# Designing a minibinder for a DUF559 protein

The target is a DUF559 domain-containing protein from an unclassified Asticcacaulis.

Target sequence: MSLPERLLWARLKHRDKGLPVFKRQYPFAPYVFDFYCAKLKLIIEIDGWSHNVGDQPEKDEFRDAFLLERGFEIMRISAQDILSDPDDIADGIYRYTAERVRQRH

Starting binder sequence: MDEERRKKRERALLLFAAAMAELLKDKKKREDAFKKFISHFQKRGPSESLYKKFKKLGYTKVEIYALASELKKEVRKNGSLEEFYEKYKKAQ

This is the structural model for those sequences.
Amino acid sequence: MSLPERLLWARLKHRDKGLPVFKRQYPFAPYVFDFYCAKLKLIIEIDGWSHNVGDQPEKDEFRDAFLLERGFEIMRISAQDILSDPDDIADGIYRYTAERVRQRH
Amino acid sequence: MDEERRKKRERALLLFAAAMAELLKDKKKREDAFKKFISHFQKRGPSESLYKKFKKLGYTKVEIYALASELKKEVRKNGSLEEFYEKYKKAQ
Repeated sequence: MSLPERLLWARLKHRDKGLPVFKRQYPFAPYVFDFYCAKLKLIIEIDGWSHNVGDQPEKDEFRDAFLLERGFEIMRISAQDILSDPDDIADGIYRYTAERVRQRH
Repeated sequence: MDEERRKKRERALLLFAAAMAELLKDKKKREDAFKKFISHFQKRGPSESLYKKFKKLGYTKVEIYALASELKKEVRKNGSLEEFYEKYKKAQ
């Protein structure tokens, strides 16, 4: 696991705040999601860690369209934002998912 | 409550789309620029200027990421940024 992945996971695996359950490295062939919340069908992906060498926007667009058609929500978060303040990112995810859970009821 | 929150989200998406359209004045290239902007935004995060604007409106950084994701989804469903904006404006 990359450093930004480890920093975010350390905060997402904690459940005392009423966060929905996240799984890491969730397989959905042919893809693997960095983090996945089944309750909300929310995929969280960390981007920008590998220096963007060989960036493939067309490949990402096809994958996103495929997943969106199947009801998934995809959120891509910059590795740099996570490295700068992982607590801020985790708290923001908490706030967002709590709001999404309330909206479903 | 659900209707109020849905309307607020729709207004935020419209504001985000309007800000994007203002930055991209060339109508012919607007769709390509929009797709590249969203892809870059999701990989790099919001620009400092955009972040400051939405932070003043009370958005967390993650909420801005979520707004960009929703905008991409809605534009795709409508076929283009222009069609999304026209349809949304008409619904007001």

All structures and binding effects here are computed estimates, untested by experiment.

## 1. R9->K + E63->F

In the starting binder, R9 has no stable contact, while E63 forms a salt bridge with target R95. On a budget reserved for improved binders, does R9->K + E63->F qualify?

It doesn't; predicted binding is flat, so the starting binder remains the parent sequence. F63 lies against target R95 and Y96, perhaps replacing the lost charge pair with aromatic packing.

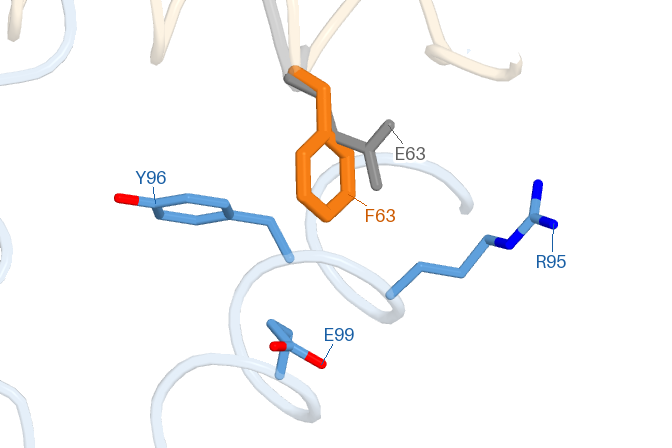
E63->F near target R95, Y96 and E99, with the old side chain gray, the new one orange and target residues blue. Each close-up shows one of several predicted models, with close polar atoms joined by dashes; the text counts only contacts that most of the models share.

## 2. T60->A + K72->E + R76->W

Binder T60 touches target R95, binder K72 pairs with target D64, and binder R76 meets target A65 and E69. Is this a gain-of-binding design?

No, predicted binding drops sharply, and it is discarded. No reliable bound arrangement emerges. Removing two positive charges that face acidic residues is a plausible cause.

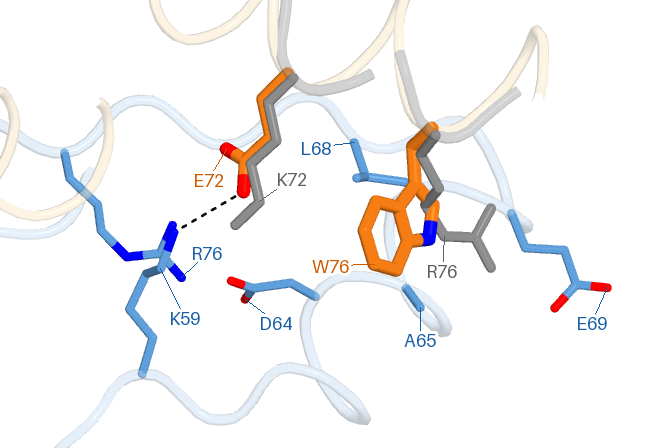
R76->W and K72->E with target D64, A65, E69 and R76.

## 3. A66->E + K73->Q

Binder A66 rests on target Y96, and binder K73 grazes target L68. Should I prioritize this design?

No, set it aside; modeled binding is far weaker. The binder cannot be placed with confidence. Glutamate may fit poorly where alanine meets an aromatic ring, though either mutation could be responsible.

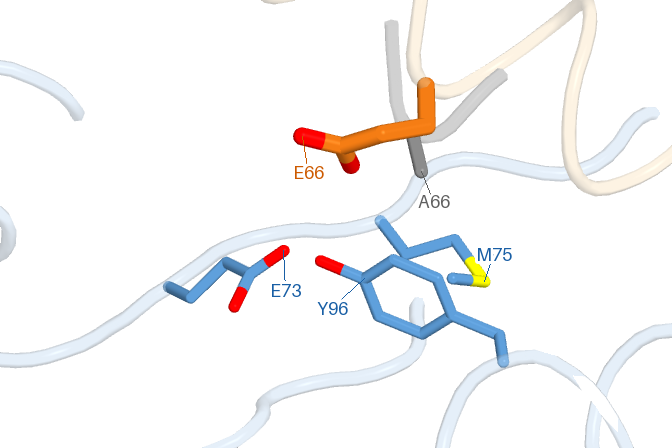
A66->E with target E73, M75 and Y96.

## 4. R44->N + E63->D

Binder R44 brushes target S78 and Q80, while binder E63 pairs with target R95. Does this design earn a place in my budget?

It does; predicted binding goes up, and it becomes the parent sequence. N44 keeps the light contacts, D63 gives up the salt bridge and grazes target Y96, and the backbone of binder K43 gains a hydrogen bond to target S78. The shorter side chains may let helix 2 settle better.

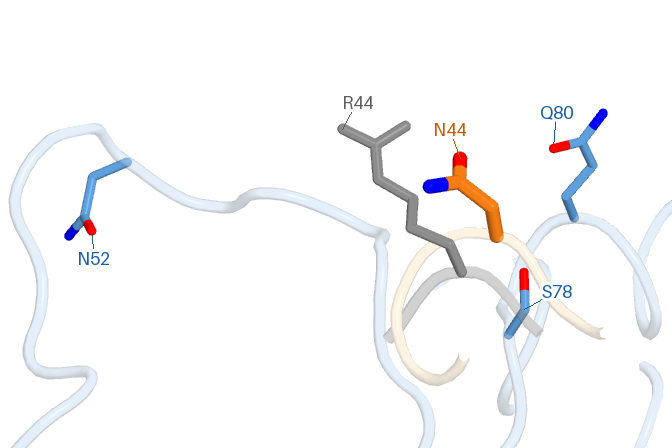
R44->N with target N52, S78 and Q80.

## 5. K61->F + S69->A

Binder K61 forms a salt bridge with target D81, and binder S69 hydrogen-bonds to the backbone of target I74. Do these mutations gain binding?

No, they bring a large predicted loss and are dropped. No dependable complex is modeled, possibly because two polar anchors on helix 4 vanish together.

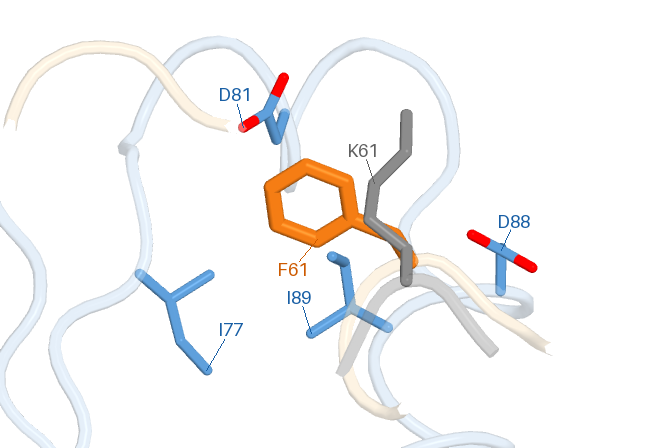
K61->F with target I77, D81, D88 and I89.

## 6. N44->L + K73->M

Binder N44 skims target S78 and Q80, and binder K73 leans on target L68. Should this design be made ahead of its parent?

There is no particular reason; expected binding is about the same, and the parent sequence stays. L44 adds only a faint touch on target D81, and M73 still meets target L68, suggesting that neither contact needs a polar tip.

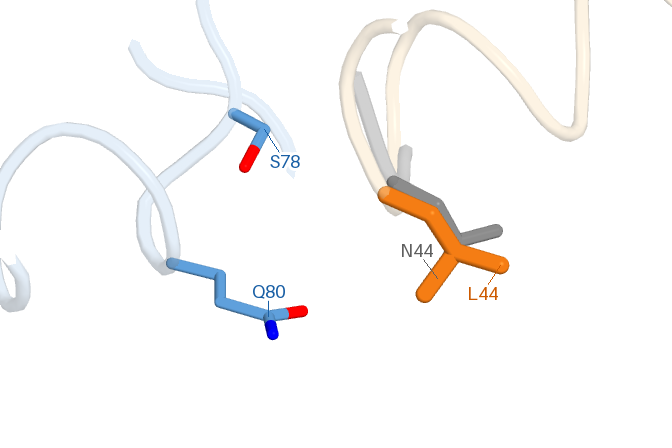
N44->L with target S78 and Q80.

## 7. L71->A + R76->Y

Binder L71 has no lasting target contact, while binder R76 sits against target A65. If I fund only improvements, does this pair qualify?

It doesn't; predicted binding goes down, and neither mutation is kept. Y76 reaches target E61 and L68, while A71 stays off the interface. Lost positive charge or weaker packing within the binder could explain the decline.

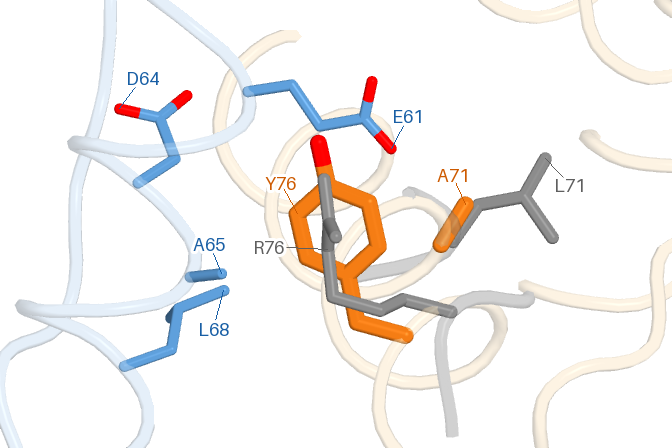
R76->Y and L71->A with target E61, D64, A65 and L68.

## 8. Q42->R + R76->K

Binder Q42 contacts target R76, and the binder's own R76 contacts target A65. Should this count as a gain in binding?

No, it is predicted to be neutral, so the parent sequence stands. R42 forms salt bridges with target D47 and D60 but also lies near target R76, so attraction and repulsion may cancel. Binder K76 finds no steady partner.

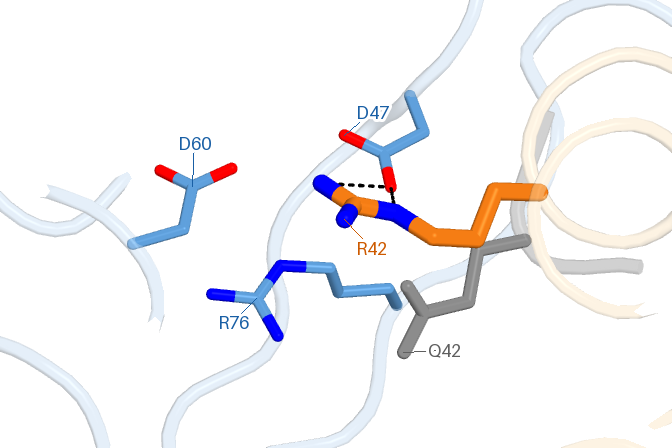
Q42->R with target D47, D60 and R76.

## 9. K61->L + D63->L

Binder K61 pairs with target D81, and binder D63 just reaches target Y96. Do two leucines here deserve priority?

No, pass over them; modeled binding falls. L61 contacts target D81 and I89, and L63 contacts target Y96, but binder Y65 loses its packing against target M75 and R76. The nonpolar contacts seem not to repay this and the lost salt bridge.

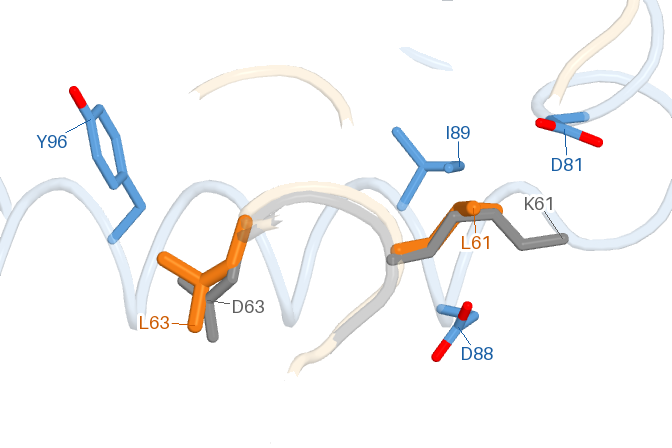
K61->L and D63->L with target D81, D88, I89 and Y96.

## 10. D2->S + D26->K

Binder D2 and D26 sit in loops, with no regular target contact. Is this design worth a slot reserved for better binders?

It isn't; predicted binding is level, and the parent sequence is retained. S2 only grazes target Q103 and K26 has no partner, so both are probably too peripheral to matter much.

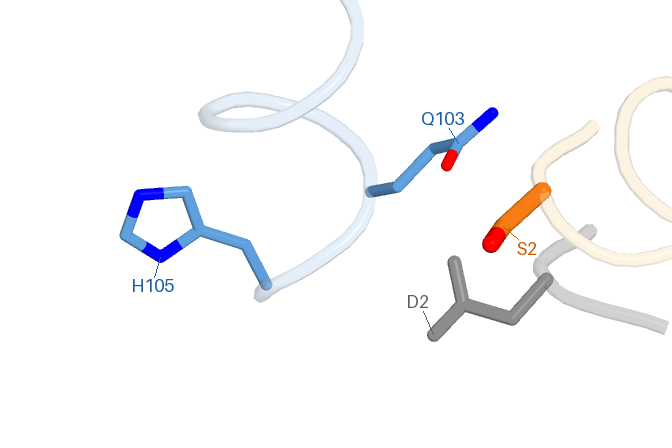
D2->S with target Q103 and H105.

## 11. Q42->N + L81->Y

Binder Q42 lies against target R76, while binder L81, in helix 5, is off the interface. Is this a gain-of-binding pair?

Yes, it gains predicted binding and becomes the parent sequence. N42 touches target D47 and R76, and its backbone hydrogen-bonds to that of target S78. The shorter amide may allow a closer fit, although Y81, still without a target contact, could help indirectly.

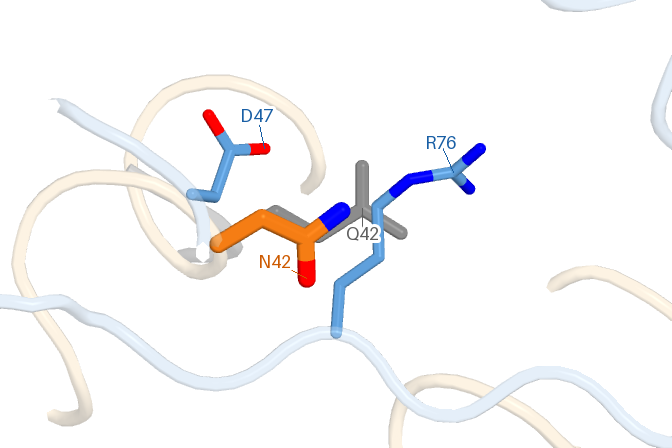
Q42->N with target D47 and R76.

## 12. N42->I + S69->I

Binder N42 engages target D47, R76 and S78, and binder S69 bonds to the backbone of target I74. Should I move this design up my list?

No, drop it; expected binding falls steeply. I42 keeps only target R76, while I69 presses against target E73, I74 and M75. Both positions lose their hydrogen bonds, as does binder K43, and the added bulk apparently cannot compensate.

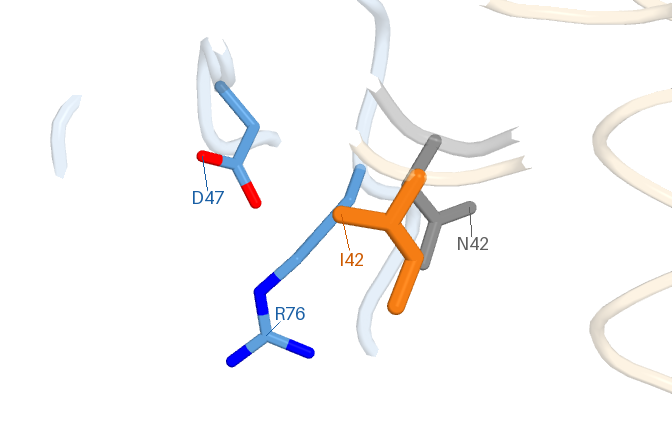
N42->I with target D47 and R76.

## 13. R5->S + R6->K + A12->G

In binder helix 1, R5 pairs with target E99 but lies near target R102, while binder R6 and A12 lack stable contacts. Does this trio qualify for my budget?

It qualifies; predicted binding rises, and all three mutations enter the parent sequence. S5 meets target Q103, binder R9 now rests on target R100, and binder K6 and G12 remain unengaged. Relief of repulsion from target R102 may help, but new like-charge pairs appear elsewhere, so the contacts give no clear explanation.

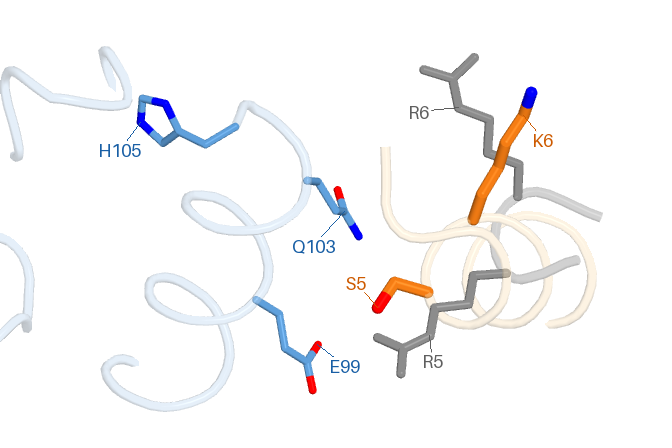
R5->S and R6->K with target E99, Q103 and H105.

## 14. K8->Y + G45->F + R76->G

Binder K8 brushes target E99, binder G45 skims target S78 and D81, and binder R76 now pairs with target E61. Does this design gain binding?

No, it loses heavily in the prediction and is abandoned. None of the new residues holds a contact, and the binder shifts on the target. Glycine removes a salt bridge and may loosen helix 4, though its share of the loss is unknown.

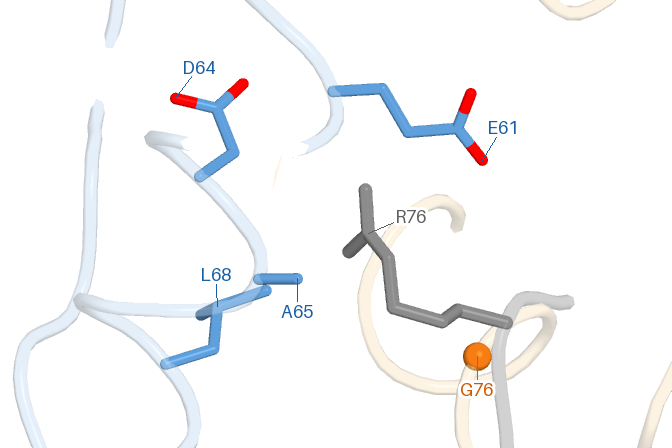
R76->G with target E61, D64, A65 and L68.

## 15. K43->E + T60->D

Binder K43 touches target G48 and bonds through its backbone to target S78, while binder T60 grazes target R95. Is this design a priority?

No, leave it out; modeled binding is much weaker. D60 gains a salt bridge with target R95, but E43 brings negative charge beside target D47, a repulsion that may outweigh it.

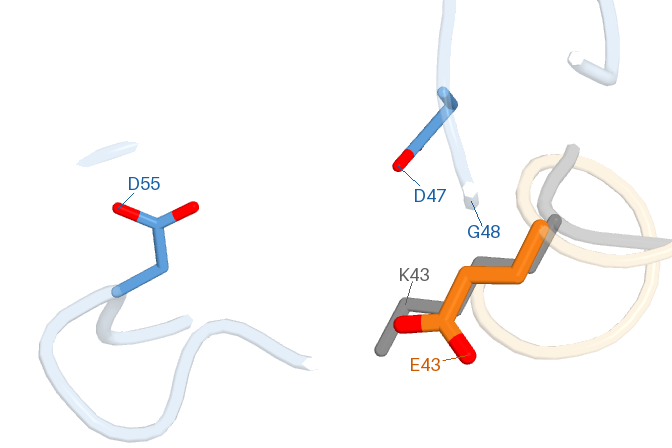
K43->E with target D47, G48 and D55.

## 16. A19->I + T60->D

Binder A19 is off the interface, and binder T60 only just meets target R95. With money only for improvements, should I order this one?

No; predicted binding is flat, and the parent sequence stays. D60 again pairs with target R95, and I19 makes no stable contact. Since T60->D is tolerated here, K43->E probably drives the previous design's loss.

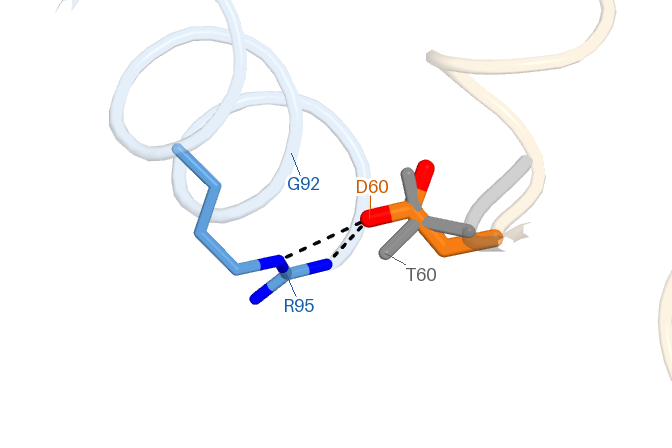
T60->D with target G92 and R95.

## 17. M1->F + S5->R + Y65->Q

Binder M1 has no partner, and binder S5 touches target Q103. Binder Y65 spans target M75 through S78 and D81, hydrogen-bonding to the last two. Do these mutations amount to a binding gain?

No, the predicted loss is large, and none is kept. Q65 scarcely reaches target M75 and R76, R5 returns beside target E99 and R102, and F1 stays unengaged. Losing tyrosine's ring and hydroxyl is the likeliest cause.

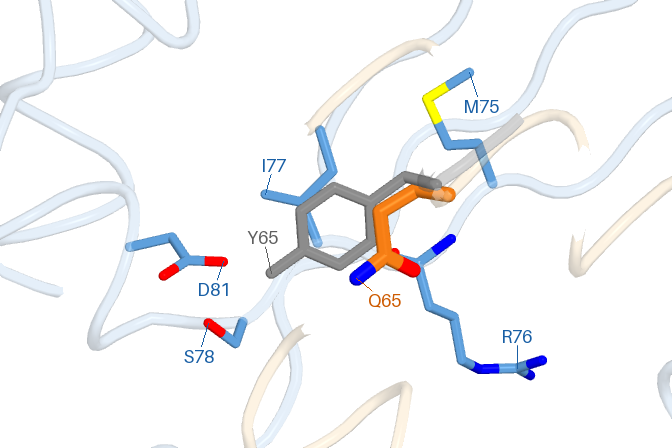
Y65->Q with target M75, R76, I77, S78 and D81.

## 18. N42->M + K43->T + R76->I

Binder N42 meets target D47, R76 and S78, binder K43 meets target G48 and S78, and binder R76 pairs with target E61. Should I prioritize this combination?

No, keep the parent sequence; expected binding falls sharply. M42 retains only target R76, T43 keeps only its backbone bond, and I76 merely brushes target L68. Several lost contacts probably add up.

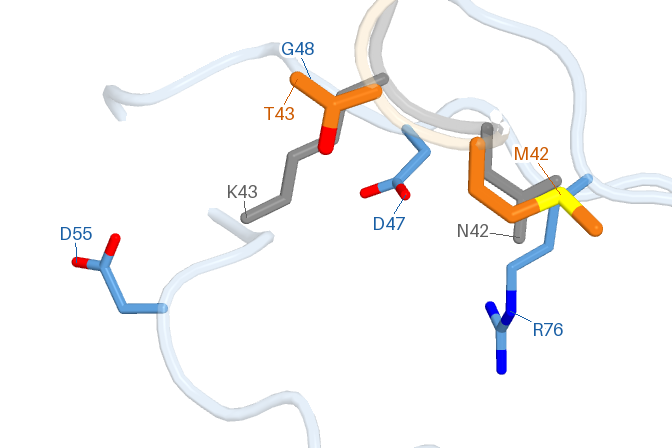
N42->M and K43->T with target D47, G48, D55 and R76.

## What the predictions favor

The best design carries R5->S + R6->K + A12->G + Q42->N + R44->N + E63->D + L81->Y and is predicted to bind far better than the start.

Final binder sequence: MDEESKKKRERGLLLFAAAMAELLKDKKKREDAFKKFISHFNKNGPSESLYKKFKKLGYTKVDIYALASELKKEVRKNGSYEEFYEKYKKAQ

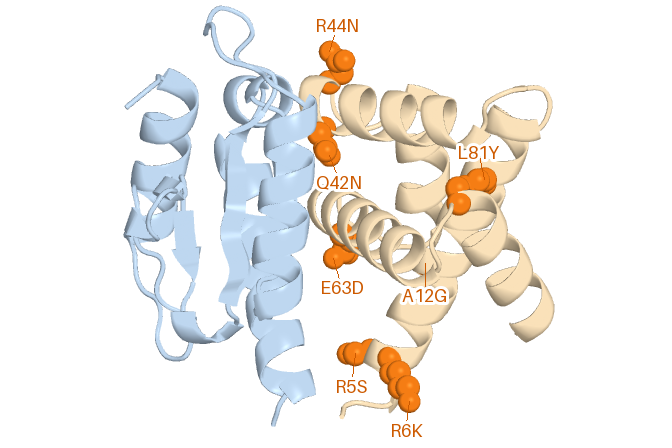
The final complex, with the target pale blue, the binder pale orange and side chains that differ from the start as orange spheres.

Binder helix 4 carries most of the modeled interface. The predictions favor tyrosine at 65 for packing and hydrogen bonds, a small residue at 66 against target Y96, and serine at 69 for the backbone of target I74. Binder V62, never mutated, covers the nonpolar patch of target M75, I89, G92 and I93. Positive side chains are favored on either side, at binder 61 for target D81 and at binder 72 and 76 for target E61 and D64.

In binder helix 2, the predictions favor asparagine at 42 and lysine at 43, both with backbone bonds to target S78. Short polar residues at binder 5, 44 and 63 accompany the gains, though mutations come in groups, so individual roles remain inferences.

The predictions argue against acidic residues at binder 43, 66 or 72, nonpolar replacements at 42, 61 or 69, and removing the ring at 65 or the charge at 76. An extra salt bridge or a larger hydrophobic contact does not ensure better predicted binding, so the safer course is to preserve these anchors.